The target is a DUF3173 domain-containing protein from Bacillales.

Target sequence: MRKITVEKTARILNDFNISFTEGAVKSLVQRQLLKTVPLEYEKRRNSKYNFAIPIKTLGDFLRDKGFTDDEIKNALPYGVEI

Starting antibody Fv, with heavy chain (HC) and light chain (LC) each numbered sequentially: VH: EVQLVESGGGLVQPGGSLRLSCAASGFTFSDSYMHWVRQAPGKGLEWLGEIEVGDGDTDYADSVKGRFTISADTSKNTAYLQMNSLRAEDTAVYYCARALDDELSQALDYWGQGTLVTVSS VL: DIQMTQSPSSLSASVGDRVTITCRASQDIFDDLAWYQQKPGKAPKLLIYSASSLESGVPSRFSGSGSGTDFTLTISSLQPEDFATYYCQQDWHYPFTFGQGTKVEIK

In silico complex, binder last:
């Protein structure tokens, strides 16, 4: 299952005007509005964090915010329906 | 040591079919993403499709969608490219490749040596 | 589909030269960009992934930069073994398209 770094998640949410910072993404995680999976040290090549957000989780979050399937598809990795 | 070995290339007539194999070793094949990429003589690289080996999920380039099918057999650590309704423009060296094992990127860190498919009357 | 346009299509350079190759995406691909080196008769070899991350075993004279739509591969001091064709590839959205390639030749 593909996953997204905190840094890239912040960039994606910025395109939706939901969040503009990595700190805002962390707040969503702490509030349990975004579920996470571990990001192992060996796999943290371009991330400062030890966790990542599954693509499906971010897709579901955006759907709950009222975004259409096409908007979500275009905003996520792969460009396919989640 | 990661290794990918393609086989099954050869000469085939237009409208014919051919199945390519990609034998994998040195990594957990069932956790991997496997890709097929081709290169026509003297031309650039063309991405053809991908399989998430663990769940069998696939995606294809429009140029081959409906004609080519990617599959995998985890018991043999082998990915396959079934090519049907072949055309002259399908003449190329066909590569299989593995995506990085980080689940973050689909960059292709290991490639086979390629196998030549020639589609000619 | 996301189109990837490399510039230049070819270049001639001498050993020791600093070489830059650019890749432009037709839409924002964030940092989802890889660079490959291919020598005649050989499979491509991954150099850079995620725009700027150096693959293991690749010499440090190779570096990548850029984000969004504009990306650059730099060879800080060209070596004899670096004469090859270079390709970029985006892995943001299917299909994961390649650039048309840049051939680096001996001057």

All structures and binding effects described here are computed, and would need to be confirmed by experiment.

The first mutant is HC L104D + LC W92F. HC L104, in CDR-H3, packs against target K3 and T5, while LC W92, in CDR-L3, lies across target I12, A75, L76 and P77 and hydrogen-bonds backbone to backbone with Y78. The pair is disfavored by the calculation. The aspartate hydrogen-bonds to target T5, but K3 loses its contact with this position and its salt bridge to HC E103. The phenylalanine no longer reaches target I12 or A75. Reduced nonpolar coverage at either site could be responsible.

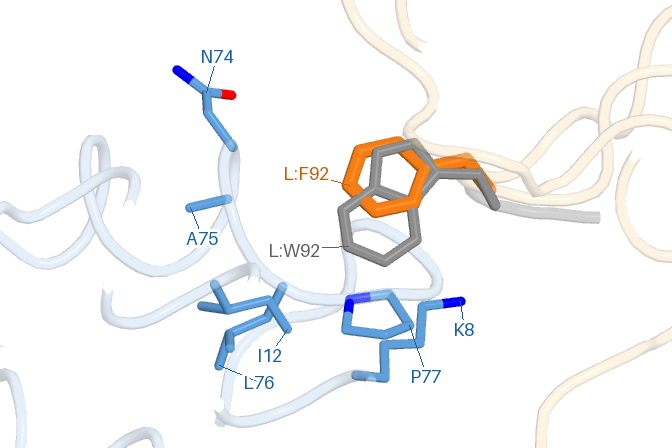
LC W92F near target I12, A75, L76 and P77, with the old side chain gray, the new one orange and target residues blue. In every panel, a dashed line is a polar contact in that particular model; the discussion ignores those that don't recur across predictions.

HC L104Y + LC W92N changes the same positions, again replacing the leucine on target K3 and T5 and the tryptophan beside P77. Predicted affinity falls sharply. The complex cannot be modelled with confidence, so no contacts are available to explain why.

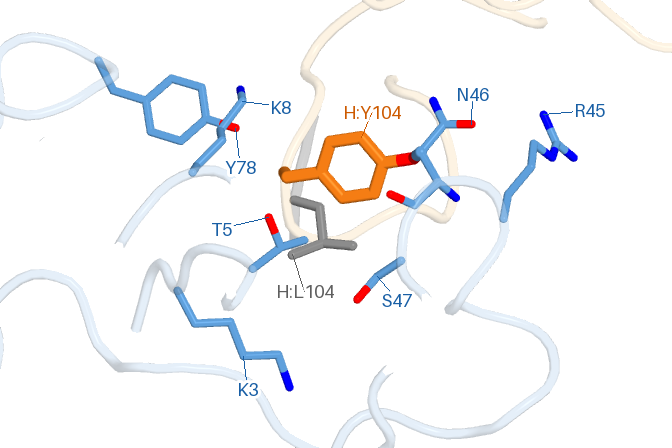
HC L104Y with target K3, T5, K8 and N46.

LC D32R reverses the charge of a CDR-L1 aspartate that forms a salt bridge with target K8. It is predicted to be deleterious. The arginine only grazes target K8 and Y78, and the likely cost is trading an ion pair for a positive charge beside a lysine.

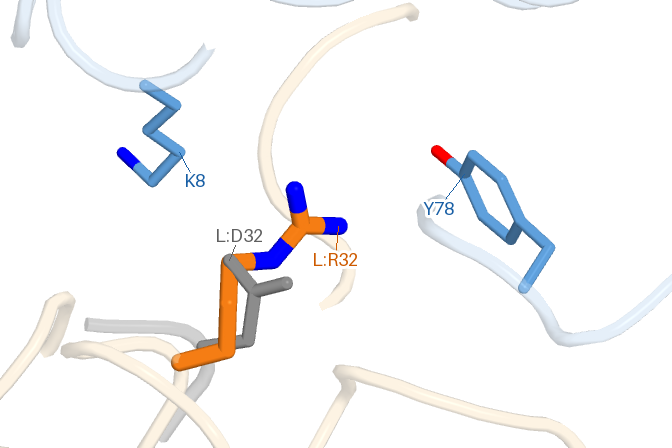
LC D32R with target K8 and Y78.

HC Y33N shrinks a CDR-H1 tyrosine that rests against target R2. The calculation is essentially indifferent, and the starting design stays. The asparagine makes no lasting contact, but HC E52 now pairs with target R2, which may compensate for the missing ring.

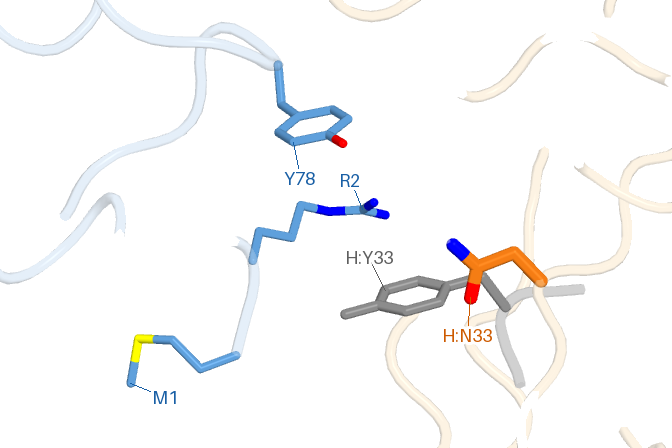
HC Y33N with target M1, R2 and Y78.

Next comes HC E103Y + LC S53H + LC Y94R. HC E103 holds target K3 through a salt bridge and a backbone hydrogen bond, LC S53 in CDR-L2 hydrogen-bonds to target N46, and LC Y94 in CDR-L3 packs against target Y78 and V80. Predicted affinity falls. The new tyrosine contacts target K3, L39 and A52 without the glutamate's polar bonds, and the histidine keeps the bond to N46. The arginine retains a backbone bond to target Y78 but gives up the packing and sits near R2. Losing an acid while adding a base probably suits this positively charged surface poorly.

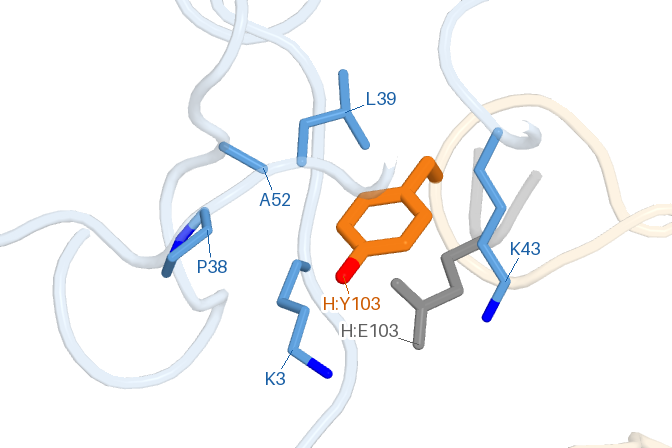
HC E103Y, with the old binder superimposed on the new pose, near target K3, L39 and A52.

HC L104W, on its own, puts a large ring in place of the leucine on target K3 and T5. The calculation disfavors it. The tryptophan contacts target T5 and N46, and neighboring HC E103 loses both its salt bridge and its backbone bond to K3. The ring may be too bulky to let the loop sit properly.

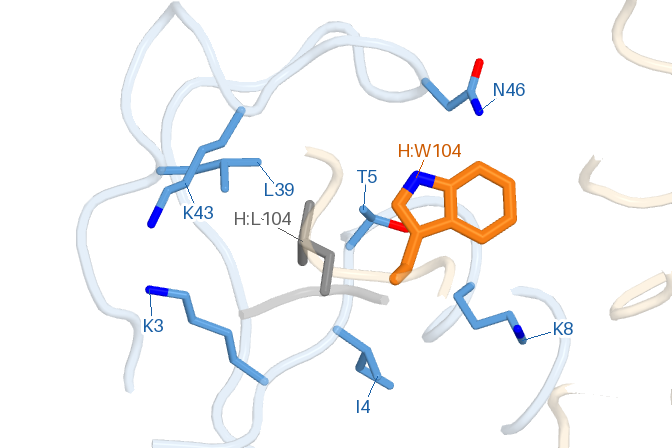
HC L104W among target K3, T5, K8 and N46.

HC L104I changes the shape, but not the size, of that same side chain against target K3 and T5. Predicted affinity rises, making this the best design so far. The isoleucine keeps both contacts, adds target L39 and makes a backbone hydrogen bond to R2. Branching at the beta carbon may fit the site better and favor a backbone conformation suited to the target's N-terminal segment.

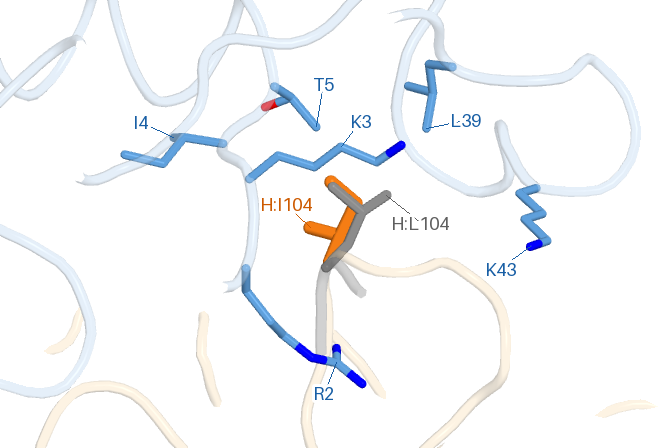
HC L104I with target R2, K3, T5 and L39.

HC E103G + HC Q106D + LC H93G is built on that design. HC E103 pairs with target K3, and HC Q106 in CDR-H3 contacts target R2 and Y78. LC H93 in CDR-L3 hydrogen-bonds to the backbone of target N74 and L76 and packs along P77 to G79. The combination is strongly disfavored. The aspartate gains a salt bridge to target R2, but the glycines give up the K3 salt bridge and nearly all of the histidine's contacts. LC Y94 also loses its hold on target V80 and the Y78 backbone. Missing side chains and more flexible loops plausibly outweigh the new ion pair.

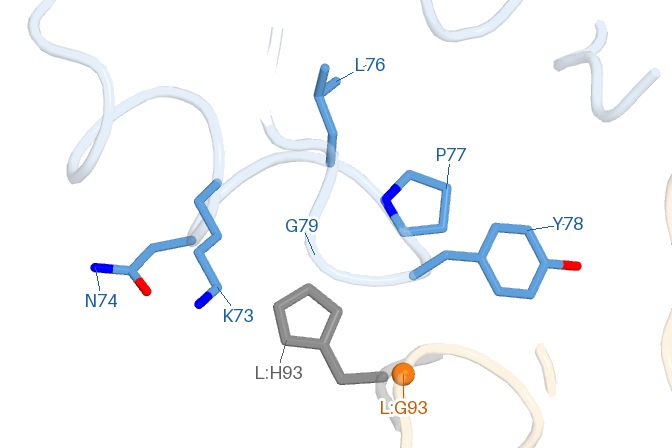
LC H93G beside target N74, L76, P77, Y78 and G79.

HC A99P + HC E103P + HC I104L reworks CDR-H3, where A99 has no persistent contact, E103 pairs with target K3, and I104 touches target R2, K3, T5 and L39. There is a large drop in predicted affinity. HC P103 packs against target K3, L39 and K43 but cannot form a salt bridge, and the leucine shifts to T5 and N46. Restoring leucine undoes the earlier gain, and the prolines may also distort the loop.

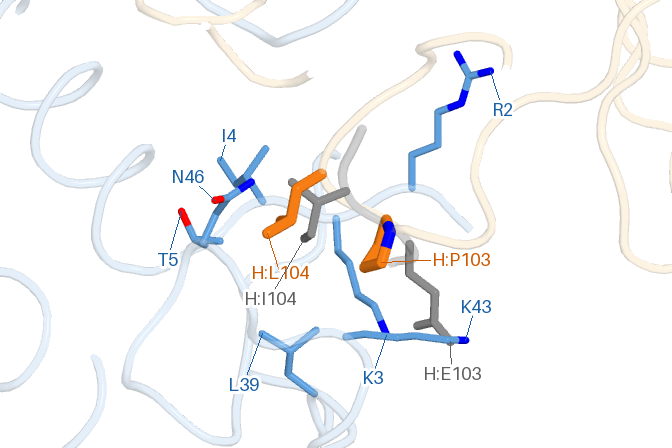
HC I104L + HC E103P with target R2, K3, T5, L39, K43 and N46.

HC L100E + HC D102S + HC Q106E also falls within CDR-H3. HC L100 just brushes target R45, HC D102 lies against target K43, and HC Q106 packs on target R2 and hydrogen-bonds to Y78. This mutant is predicted to be beneficial and becomes the best design so far. HC E106 keeps the bond to target Y78 and packs against its ring, while HC E100 and S102 make little contact. Elsewhere, LC D32 gains a salt bridge to target R2. The extra net negative charge may complement the basic surface, though no single substitution can be credited.

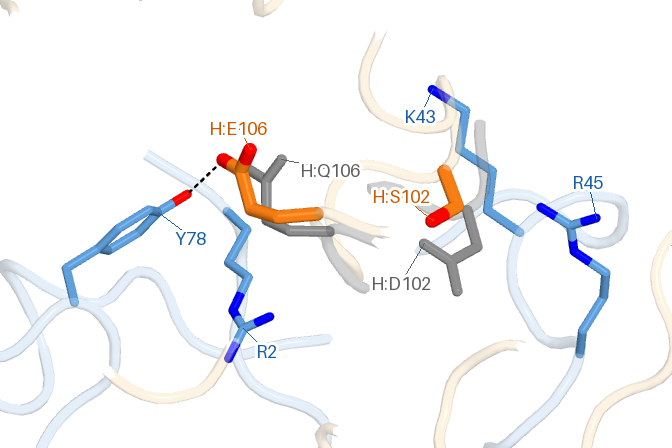
HC D102S + HC Q106E with target R2, K43, R45 and Y78.

HC E50W replaces a CDR-H2 glutamate at the very edge of contact with target Y78. It is predicted to be strongly deleterious. The tryptophan makes no more contact than the glutamate did, and LC H93 loses its bond to the target N74 backbone. These changes hardly explain so large an effect, but lost charge or crowding between the antibody's loops might contribute.

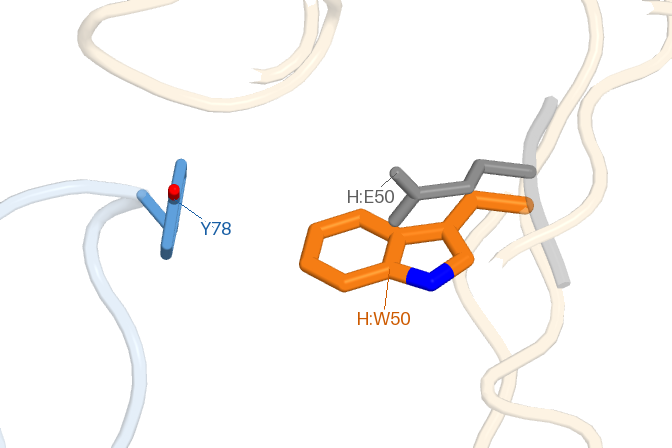
HC E50W near target Y78.

In HC E103Y + LC Y49E + LC H93L, the HC glutamate being replaced binds the target K3 backbone and, in the best design so far, pairs with K43. Framework residue LC Y49 packs against and hydrogen-bonds to target R45, and LC H93 binds the backbone of target N74 and L76. Predicted affinity falls steeply. LC E49 forms a salt bridge with target R45, but HC Y103 scarcely meets the target, and LC L93 keeps only packing against P77 and Y78. The polar bonds lost at these last two positions are the likeliest cause.

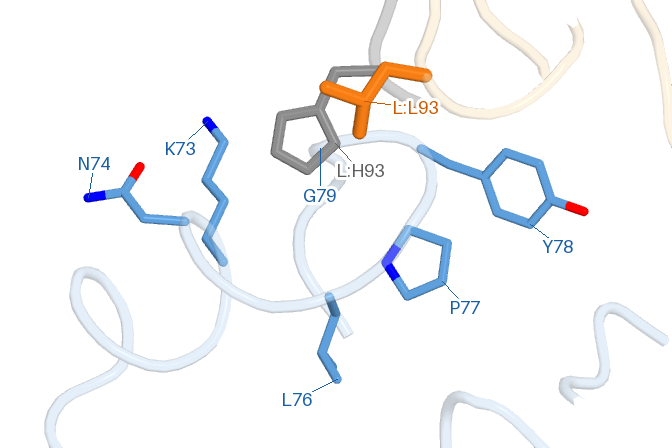
LC H93L beside target N74, L76, P77, Y78 and G79.

HC S32Y + LC Y49E changes a CDR-H1 serine with no regular target contact, along with the framework tyrosine on target R45. The calculation favors the pair, which is carried forward as the best design so far. LC E49 again packs against target R45 and forms a salt bridge, suggesting that it was not the main liability in the previous mutant. HC Y32 stays clear of the target, although adjacent HC Y33 gains a hydrogen bond to target Y78. The ion pair is the simplest explanation, but an indirect contribution from HC Y32 remains possible.

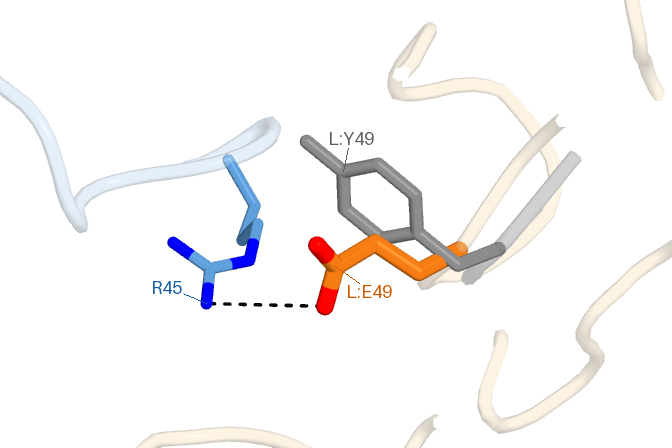
LC Y49E with target R45.

LC F30A + LC S52N alters a CDR-L1 phenylalanine that packs against target K8, R11 and I12, and a CDR-L2 serine that hydrogen-bonds to target N46. The predicted effect is severely deleterious. The asparagine preserves the bond to target N46, whereas the alanine cannot reach I12, and HC Y33 and E106 lose their hydrogen bonds to target Y78. Removing the ring from the target helix is the more likely culprit.

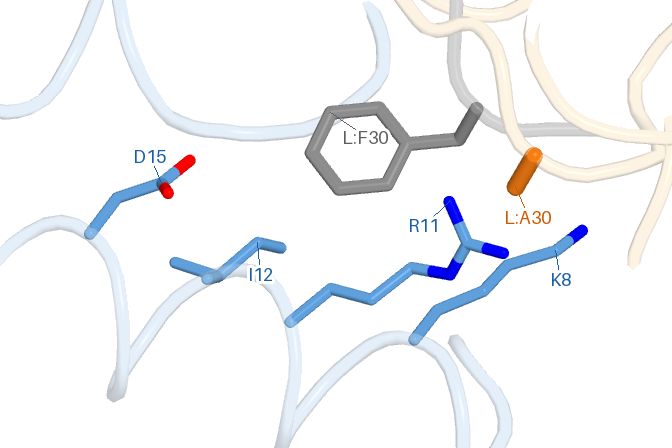
LC F30A with target K8, R11, I12 and D15.

LC F30I + LC D91G replaces that same ring on target K8, R11 and I12, plus a CDR-L3 aspartate that makes a backbone hydrogen bond to target R2. The calculation heavily disfavors this mutant. No reliable binding pose emerges, so the loss cannot be traced to particular contacts.

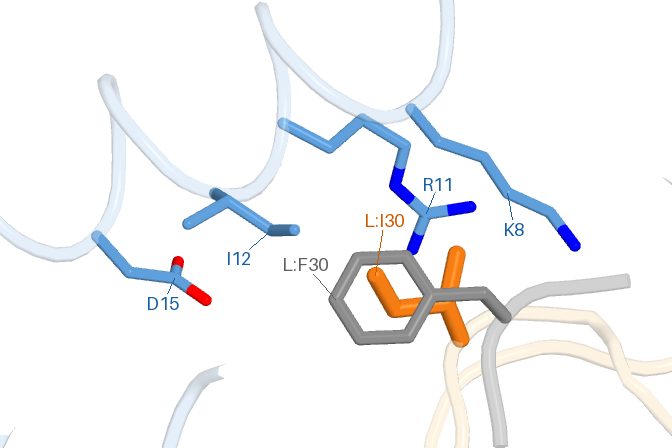
LC F30I with target K8, R11, I12 and D15.

The best design overall carries HC S32Y + HC L100E + HC D102S + HC L104I + HC Q106E + LC Y49E. Its interface is modelled with confidence, and its predicted binding is far better than that of the starting design.

Final sequence: VH: EVQLVESGGGLVQPGGSLRLSCAASGFTFSDYYMHWVRQAPGKGLEWLGEIEVGDGDTDYADSVKGRFTISADTSKNTAYLQMNSLRAEDTAVYYCARAEDSEISEALDYWGQGTLVTVSS VL: DIQMTQSPSSLSASVGDRVTITCRASQDIFDDLAWYQQKPGKAPKLLIESASSLESGVPSRFSGSGSGTDFTLTISSLQPEDFATYYCQQDWHYPFTFGQGTKVEIK

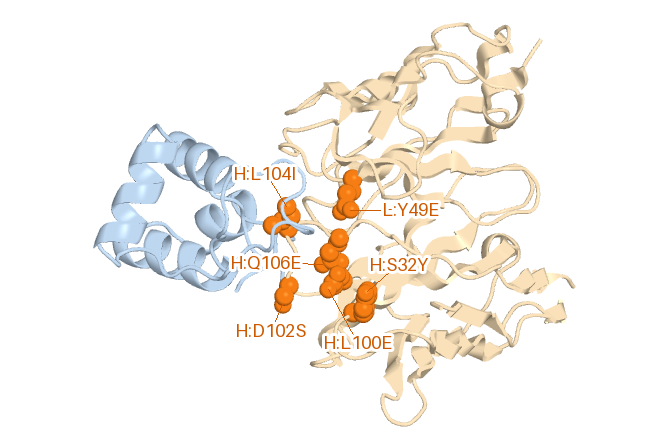
The final complex, with the target pale blue, the binder pale orange and side chains that differ from the start as orange spheres.

Against this target, the predictions favor acids facing the basic residues. In the final model, LC D32 pairs with target R2 and K8, LC D31 with K8, LC D28 with R11, LC E49 with R45, and HC E100 and E103 with K43. HC 104 is best served by a compact, branched hydrophobic side chain, with isoleucine fitting against target K3, T5 and L39.

The calculations also favor keeping LC F30 on the target helix at I12, and the ring side chains of LC W92, H93 and Y94 along target N74 to V80, with the histidine supplying hydrogen bonds to the backbone. HC E106 adds a bond to target Y78. The support for these residues, as for HC E103, comes from modelled contacts and combined substitutions, so their individual importance is uncertain.

The clearest things to avoid, on these predictions, are a positive charge at LC 32 and tryptophan at HC 50 or HC 104. Mutants that put glycine or proline into either CDR3 are all strongly disfavored too, and an added acid does not appear to make up for lost packing or hydrogen bonds nearby.